Mutations in a nanobody designed against an actinomycete pyridoxamine 5'-phosphate oxidase domain protein

A helical phenylalanine was the landmark of the site, its ring met by both loop and framework residues of the starting nanobody (VHH). It belonged to the target, a pyridoxamine 5'-phosphate oxidase N-terminal domain-containing protein from Actinomycetes. All structures and binding outcomes described here were computed, and none was measured experimentally.

Target sequence: MKTFDEGAARAFLAEPHVGVLAVAADGGPPAATPLWYVAEDDGTVWLVTSPTTRKARLLPGSGAATLVVHTVSPRTRFVSVDLELTDRSPATAQESRAIASRYLSGDALEGYLQFAQDHLGEEERFTFTPTRYRFADLTM

Starting nanobody: QVQLVESGGGLVQPGRSLRLSCAASGYGGIIALTAWYRQAPGKQRELVASILLDDAISYADSVKGRFTISRDNGKNTVYLQMNSLKPEDTAVYYCNVGGDDYWGQGTQVTVSS

Computed backbone of the complex, before any changes:
């Protein structure tokens, strides 16, 4: 089993893998959902979601979350990063495009953005500062 | 190259229920958005419900409280549970990933006495 250093962990997060965000709940299972995220060069992590989602309702009270990202191909790698919530603001069209562009391209991207503009209502950006990385490269 | 196949339509009496299925096949990635649409004869196709990867859900006003969209990730399937069906719900129902201009054959729902 090999482990990443923090530089390798951040490089892995910069790749457009789908992550799972876990947000603690008072008195029950956490909110845990797959989602798109952005990891910036300075370590900042942010995401965009509807204010009606369970994670969006829990985040202000929790102030914290854990993001897990893993792959199984070409080899098994994972990062778990603890996050402190540092900002919550209305998402701009530019931010919605930026995050979707990590995962979609071409007609799929433009179709998604048009659908979001027409049907998804107001979204919010949540911004986080990493506080701890846990990572491994599990080449067995 | 996602292929979505609709099923579960039928002929039912008003007040009854149906569950439609939207099964994804031939796709190795994650679907960010699945939406149900419907088209009645002589009308434009209209959005009925949508669900995003992160479980954000939206409904048309005409179906709120009666229809429920859900996802079973173990089966790679999105469902539309349609309760308290009305004759006005009669249409061909389609599922689609946002931005794809391919439309399958859909599944017919007919609500009639």
């Amino acid at each position: 089993m090999k482990t990443f250093d923090e530089g390798a962990a951040r490089a892995f997060l910069a790749e457009p893998h789908v992550g799972v965000l876990a947000v603690a709940a008072d008195g029950g299972p956490p909110a845990a959902t797959p989602l798109w995220y952005v990891a910036e060069d300075d370590g900042t992590v942010w995401l965009v979601t509807s204010p009606t989602t369970r994670k969006a309702r829990l985040l202000p009270g929790s102030g914290a979350a854990t993001l897990v990202v893993h792959t199984v191909s070409p080899r098994t790698r994972f990062v778990s990063v603890d996050l402190e919530l540092t900002d919550r603001s209305p998402a701009t069209a530019q931010e919605s495009r930026a995050i979707a562009s990590r995962y979609l391209s071409g007609d799929a991207l433009e179709g998604y953005l048009q659908f979001a503009q027409d049907h998804l209502g107001e979204e919010e950006r949540f911004t986080f500062t990493p506080t701890r990385y846990r990572f491994a490269d599990l080449t067995m | 190259q996602v292929q979505l196949v609709e099923s579960g339509g039928g002929l039912v009496q008003p007040g009854r229920s149906l569950r439609l299925s939207c099964a994804a096949s031939g796709y190795g990635g994650i679907i960010a958005l699945t939406a149900w649409y419907r088209q009645a004869p002589g009308k434009q196709r209209e959005l009925v419900a949508s669900i995003l990867l992160d479980d954000a859900i939206s409904y048309a006003d005409s179906v709120k409280g009666r229809f429920t969209i859900s996802r079973d990730n173990g089966k790679n399937t999105v469902y539309l549970q349609m309760n308290s069906l009305k004759p006005e719900d009669t249409a061909v129902y389609y599922c689609n990933v946002g931005g794809d201009d391919y439309w399958g054959q859909g599944t017919q729902v007919t609500v009639s006495s």

Residues were numbered sequentially along each chain, not by an antibody scheme. In the starting complex, binder Leu33, Ala35, Leu47 and Ser50 gathered around target Phe115, with Leu33 also reaching target Tyr112 and Leu47 reaching target His119. In the binder's CDR1 loop, Ile30 lay against target Val18 and Ala32 against target Trp36. In CDR2, Leu52 met target Leu120, and Leu53 rested on target Val18, Pro34 and Leu35. Binder Asp54 hydrogen-bonded to target Thr49 and lay against target Lys55, forming a salt bridge and a backbone hydrogen bond with it. Each nanobody mutant was made from, and compared with, the best design at that point, termed the reference.

Mutant 1. The pair Leu33→Met and Gly98→Ile was examined first, and predicted binding improved. In CDR1, Leu33 had contacted target Tyr112 and Phe115, whereas the methionine spanned target Trp36 and Tyr112. In CDR3, Gly98 had only grazed target Ala108, Gly111 and Tyr112, whereas the isoleucine sat against the rings of Tyr112 and Phe115. Binder Ala32 lost its contact with target Trp36. Fuller nonpolar coverage of the aromatic surface probably accounted for the gain, although this mutant did not separate the two contributions. Both mutations were carried forward.

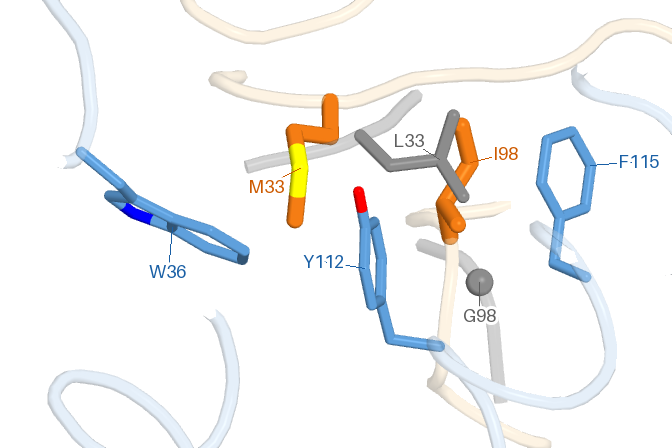
Leu33→Met and Gly98→Ile are shown with old side chains in gray, new ones in orange, and target Trp36, Tyr112 and Phe115 in blue. These views use one predicted model apiece and draw its polar contacts as dashes; the text goes by what most predictions agree on, which may be fewer bonds.

Mutant 2. The variant carrying Leu53→Phe and Gly99→Leu behaved in the model as a severely compromised binder. In the reference, binder Leu53 fitted against target Val18, Pro34 and Leu35, while Gly99 in CDR3 skimmed the target helix at Asp107, Ala108, Gly111 and Tyr112. The mutant could not be placed reliably on the target, so its contacts were unknown. Added bulk at either position could have been responsible.

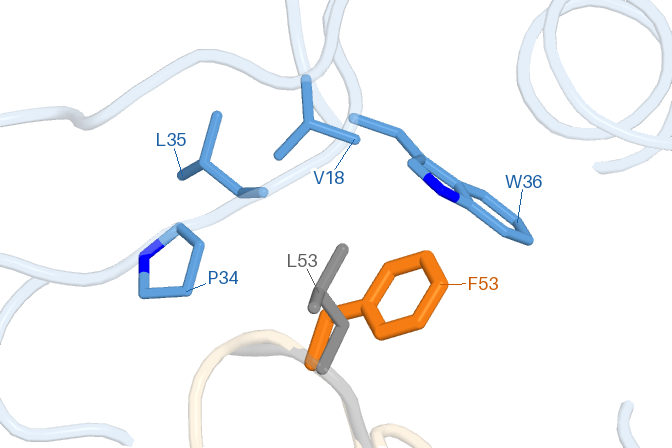
Leu53→Phe is overlaid on the reference pose beside target Val18, Pro34, Leu35 and Trp36.

Mutant 3. The variant combining Met33→Leu and Gly99→Leu was expected to bind far less tightly than the reference. It replaced the methionine lying on target Trp36 and Tyr112 and added a side chain where the binder ran close to the target helix. No dependable binding geometry emerged. Sharing Gly99→Leu with the previous mutant cast suspicion on that mutation without isolating it.

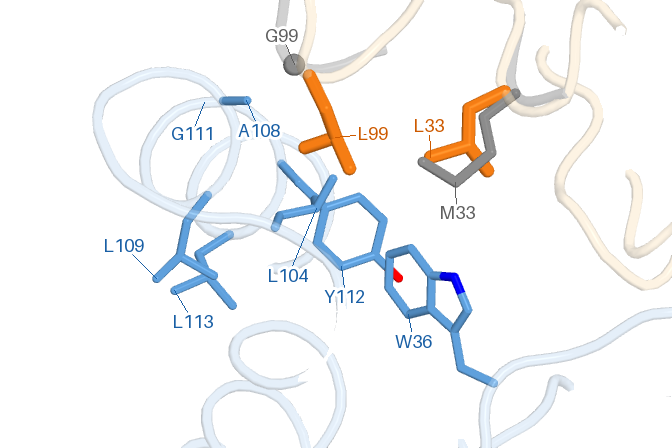
Met33→Leu and Gly99→Leu are overlaid on the reference pose near target Trp36, Ala108, Gly111 and Tyr112.

Mutant 4. According to the structural model, Leu53→Val decreased binding. The valine touched target Trp36 in place of the leucine's partners, Val18, Pro34 and Leu35, and binder Asp54 picked up a contact with target Leu35. Valine is also hydrophobic, but it is shorter and branches nearer the backbone, so it probably could not reach across the same patch.

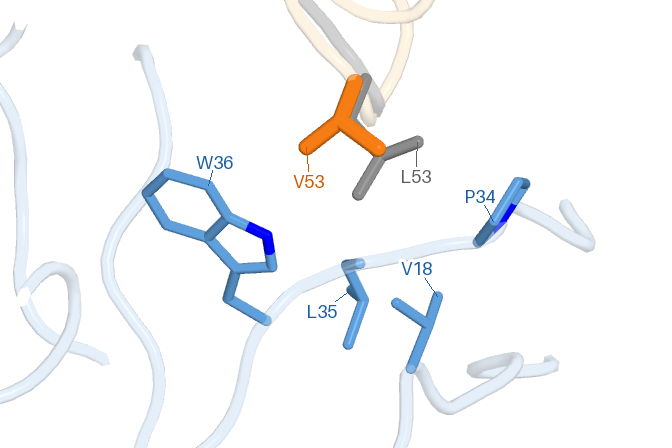
Leu53→Val is shown with target Val18, Pro34, Leu35 and Trp36.

Mutant 5. Gly99→Leu was assessed alone, and predicted binding worsened sharply. The glycine had lightly brushed target Asp107, Ala108, Gly111 and Tyr112, and with leucine there the nanobody had no convincing placement. This mutation was therefore sufficient for a large loss. The close approach to the helix may have left no room for leucine, or CDR3 may have needed a backbone conformation that glycine adopts more readily.

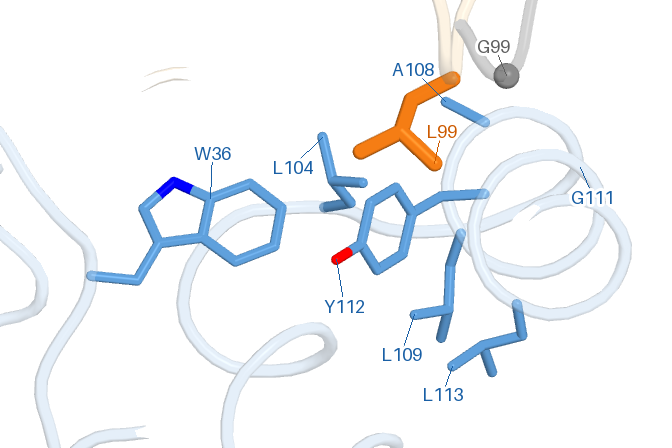
Gly99→Leu is overlaid on the reference pose near target Ala108, Leu109, Gly111 and Tyr112.

Mutant 6. Variant Leu53→Phe behaved as a compromised binder in the prediction. The ring kept the leucine's contacts with target Pro34 and Leu35 but exchanged Val18 for Trp36. Both a smaller and a larger hydrophobic residue had now lost target Val18, which suggested that this patch selected for the shape of leucine as well as its nonpolar character.

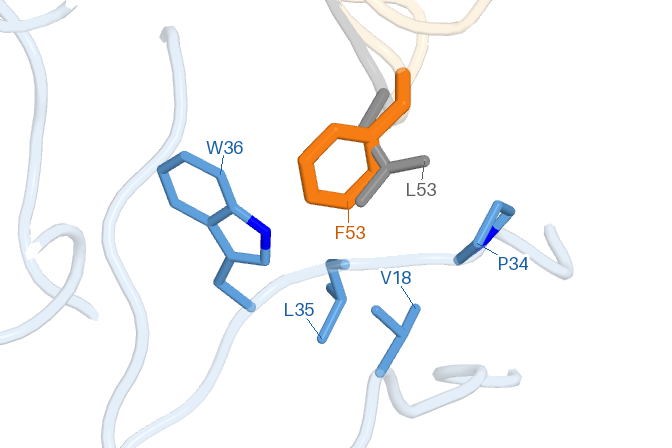
Leu53→Phe is shown against target Val18, Pro34, Leu35 and Trp36.

Mutant 7. The Ile98→Asn variant was predicted to bind less tightly than the reference. Asparagine gave up the packing against target Tyr112 and Phe115, instead touching Ala108 and forming a hydrogen bond between its backbone and that of Tyr112. Binder Ile30 gained target Val18 and Tyr103, and binder Ala32 gained target Trp36, while binder Met33 lost Trp36 and Leu53 lost Val18. The new contacts apparently did not compensate for removing a hydrophobic side chain from the aromatic rings.

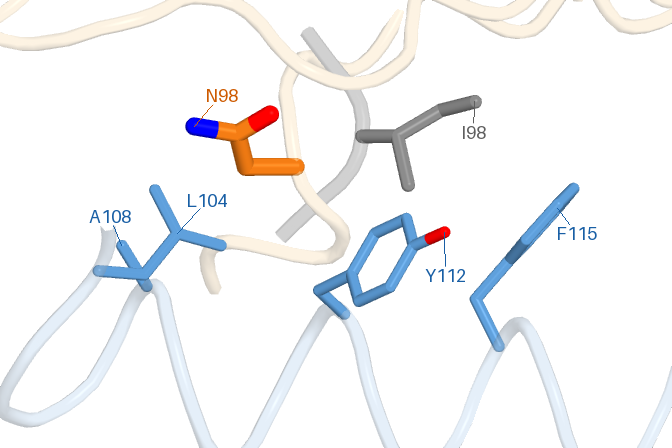
Ile98→Asn is shown with target Leu104, Ala108, Tyr112 and Phe115.

Mutant 8. According to the structural model, Ser58→Thr increased binding. This CDR2 serine had made only glancing contact with target His119, and the threonine lightly touched both His119 and Leu120. Such marginal contacts did not explain the gain, although the β-branched side chain might have steadied the local backbone. Thr58 joined Met33 and Ile98 in the reference.

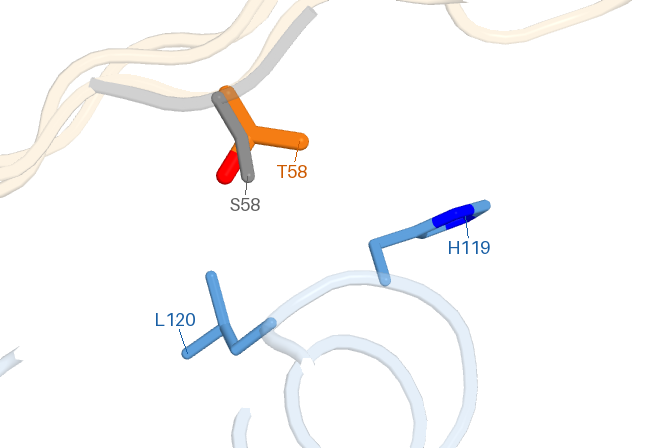
Ser58→Thr is shown beside target His119 and Leu120.

Mutant 9. Gly99→Leu was examined in the new reference, and computed binding worsened greatly. The glycine's light contact with the target helix around Ala108 and Gly111 again gave way to a complex too uncertain to interpret. Thr58, in a different part of the binder, evidently did not relieve the constraint on CDR3.

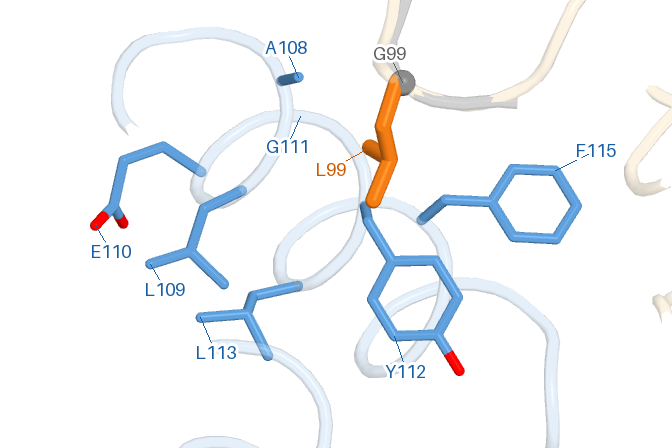
Gly99→Leu is overlaid on the reference pose beside target Ala108, Gly111, Tyr112 and Phe115.

Mutant 10. Variant Leu52→His was modelled as a poorer binder. The leucine had rested on target Leu120, whereas the histidine lay against target Tyr112 and hydrogen-bonded to it. A polar ring must shed water to enter an interface, and the new bond probably did not repay both that cost and the lost contact between the leucines.

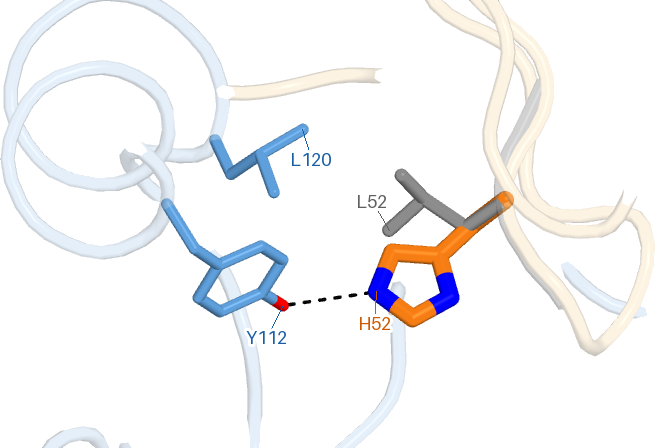
Leu52→His is shown with target Tyr112 and Leu120.

Mutant 11. The variant with Ile30→Leu and Leu53→Phe was expected to bind much less tightly than the reference. Neither residue at binder position 30 held a consistent contact with the target. Binder Phe53 again retained target Pro34 and Leu35 while trading Val18 for Trp36. The loss exceeded that for Leu53→Phe alone, but the contacts did not show why, and because the reference had changed, the difference could not be assigned to Leu30.

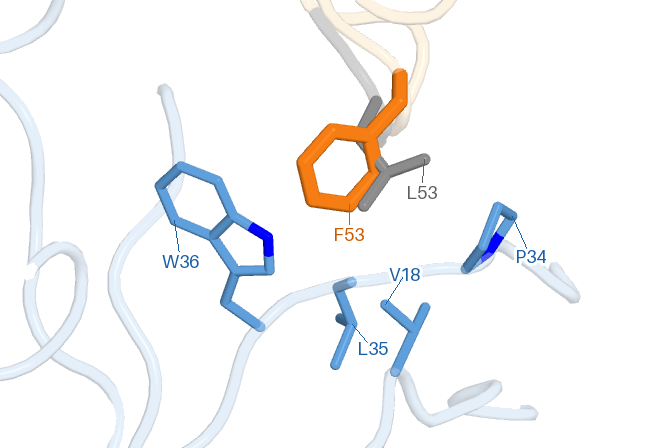
The Leu53→Phe mutation is shown among target Val18, Pro34, Leu35 and Trp36.

Mutant 12. According to the structural model, Ala32→Ile together with Ile98→Asn greatly decreased binding. Binder Ala32 had lacked a stable partner, and Ile32 reached target Trp36 and Tyr112. Binder Asn98 replaced the packing on target Tyr112 and Phe115 with a main-chain hydrogen bond to Tyr112. Binder Met33 shifted from target Trp36 and Tyr112 to Phe115, binder Ala35 lost Phe115, and binder Ile30 gained target Val18. Ile32 may simply have displaced the methionine, but its effect was not separated from that of Asn98.

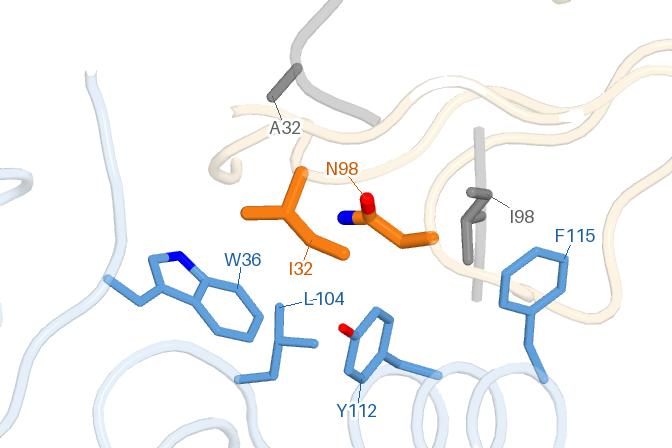
Ala32→Ile and Ile98→Asn are shown with target Trp36, Leu104, Tyr112 and Phe115.

Mutant 13. Ile98→Asn was assessed alone in the Thr58 reference, and predicted binding worsened markedly. Packing on target Tyr112 and Phe115 was again exchanged for contact with Ala108 and a backbone hydrogen bond to Tyr112. Binder Ala32 gained target Trp36 and Tyr112, binder Met33 traded target Trp36 for Phe115, and binder Leu53 lost target Val18. A large loss thus required no mutation at position 32, and the rearrangement suggested that Ile98 also helped to seat the other loops.

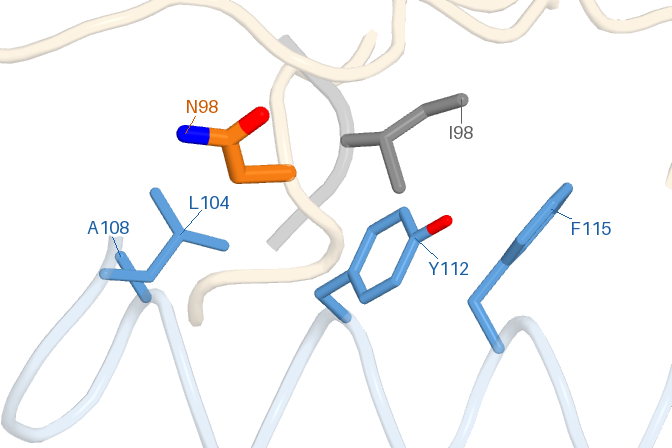
Ile98→Asn is shown near target Leu104, Ala108, Tyr112 and Phe115.

Mutant 14. The variant pairing Leu53→Phe with Gly99→Leu, now alongside Thr58, behaved computationally as a much weaker binder. No trustworthy arrangement was obtained, so the fate of the contacts with the target's Val18 patch and helix could not be followed. The result agreed with the earlier losses from each mutation alone.

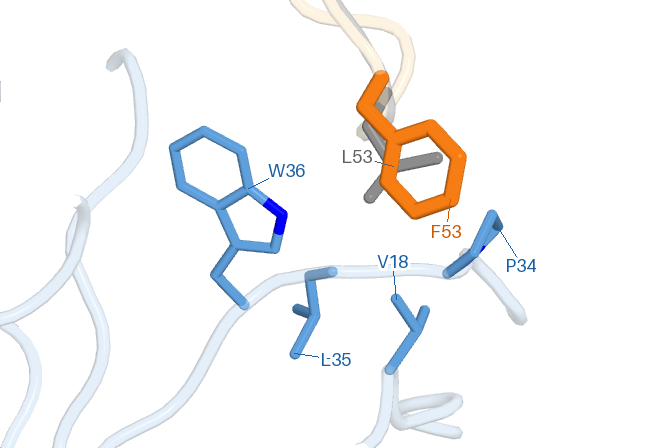
Leu53→Phe is superimposed on the reference pose with target Val18, Pro34, Leu35 and Trp36.

Mutant 15. The Met33→Leu variant was predicted to bind less tightly than the reference. Both side chains contacted target Trp36 and Tyr112, so a change of partners did not explain the loss. This reversal isolated a benefit of methionine, whose flexible, unbranched chain and polarizable sulfur may have fitted the aromatic rings more closely.

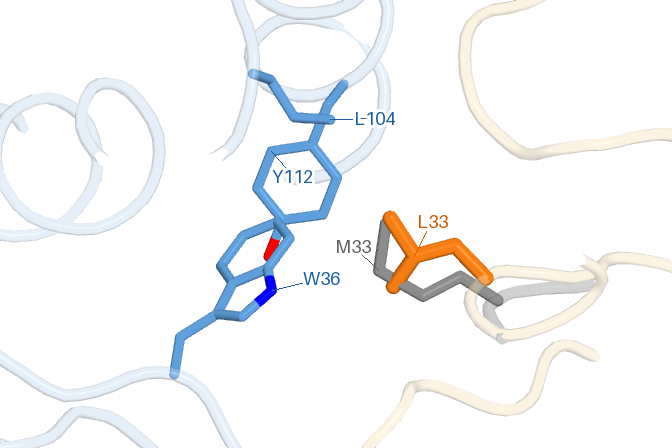
Met33→Leu is shown with target Trp36, Leu104 and Tyr112.

Mutant 16. According to the structural model, Ala32→Ile with Gly99→Leu strongly decreased binding. In the reference, binder Ala32 had no persistent contact and Gly99 only skirted the target helix. With both enlarged, the nanobody's position on the target was unresolved. Gly99→Leu alone had done the same, leaving the effect of Ile32 unknown.

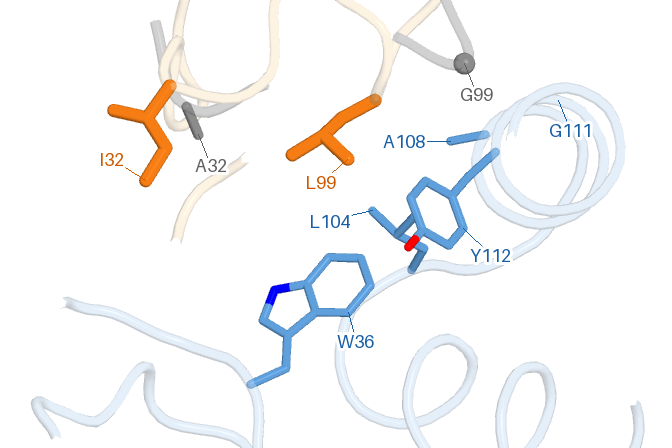
Ala32→Ile and Gly99→Leu are overlaid on the reference pose near target Trp36, Leu104, Ala108, Gly111 and Tyr112.

The best design overall was mutant 8, carrying Leu33→Met, Ser58→Thr and Gly98→Ile. Its predicted binding was far better than that of the starting nanobody, and its interface was modelled with moderate confidence.

Final nanobody: QVQLVESGGGLVQPGRSLRLSCAASGYGGIIAMTAWYRQAPGKQRELVASILLDDAITYADSVKGRFTISRDNGKNTVYLQMNSLKPEDTAVYYCNVIGDDYWGQGTQVTVSS

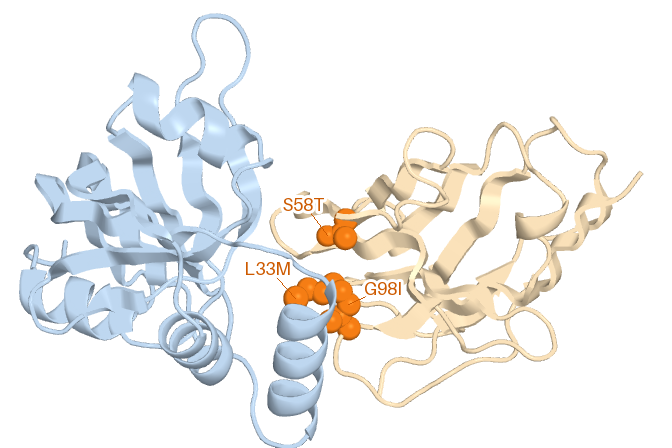
The final complex is shown with the target in pale blue, the binder in pale orange, and side chains that differ from the start as orange spheres.

The predictions favored a binder that covered target Trp36, Tyr112 and Phe115 with nonpolar side chains, namely a flexible methionine at position 33 and an isoleucine at 98, supported by binder Ala35, Leu47 and Ser50 around Phe115. In CDR2 they favored leucine at 52 for target Leu120, leucine at 53 for target Val18, Pro34 and Leu35, and threonine over serine at the peripheral position 58. Binder Asp54 supplied the polar link to target Thr49 and Lys55, although it was never varied. The changes to avoid were leucine at 33, valine or phenylalanine at 53, and polar replacements at 52 or 98 that traded nonpolar packing for a hydrogen bond. Most consistently, the predictions favored keeping glycine at 99 beside the target helix, where leucine was never tolerated.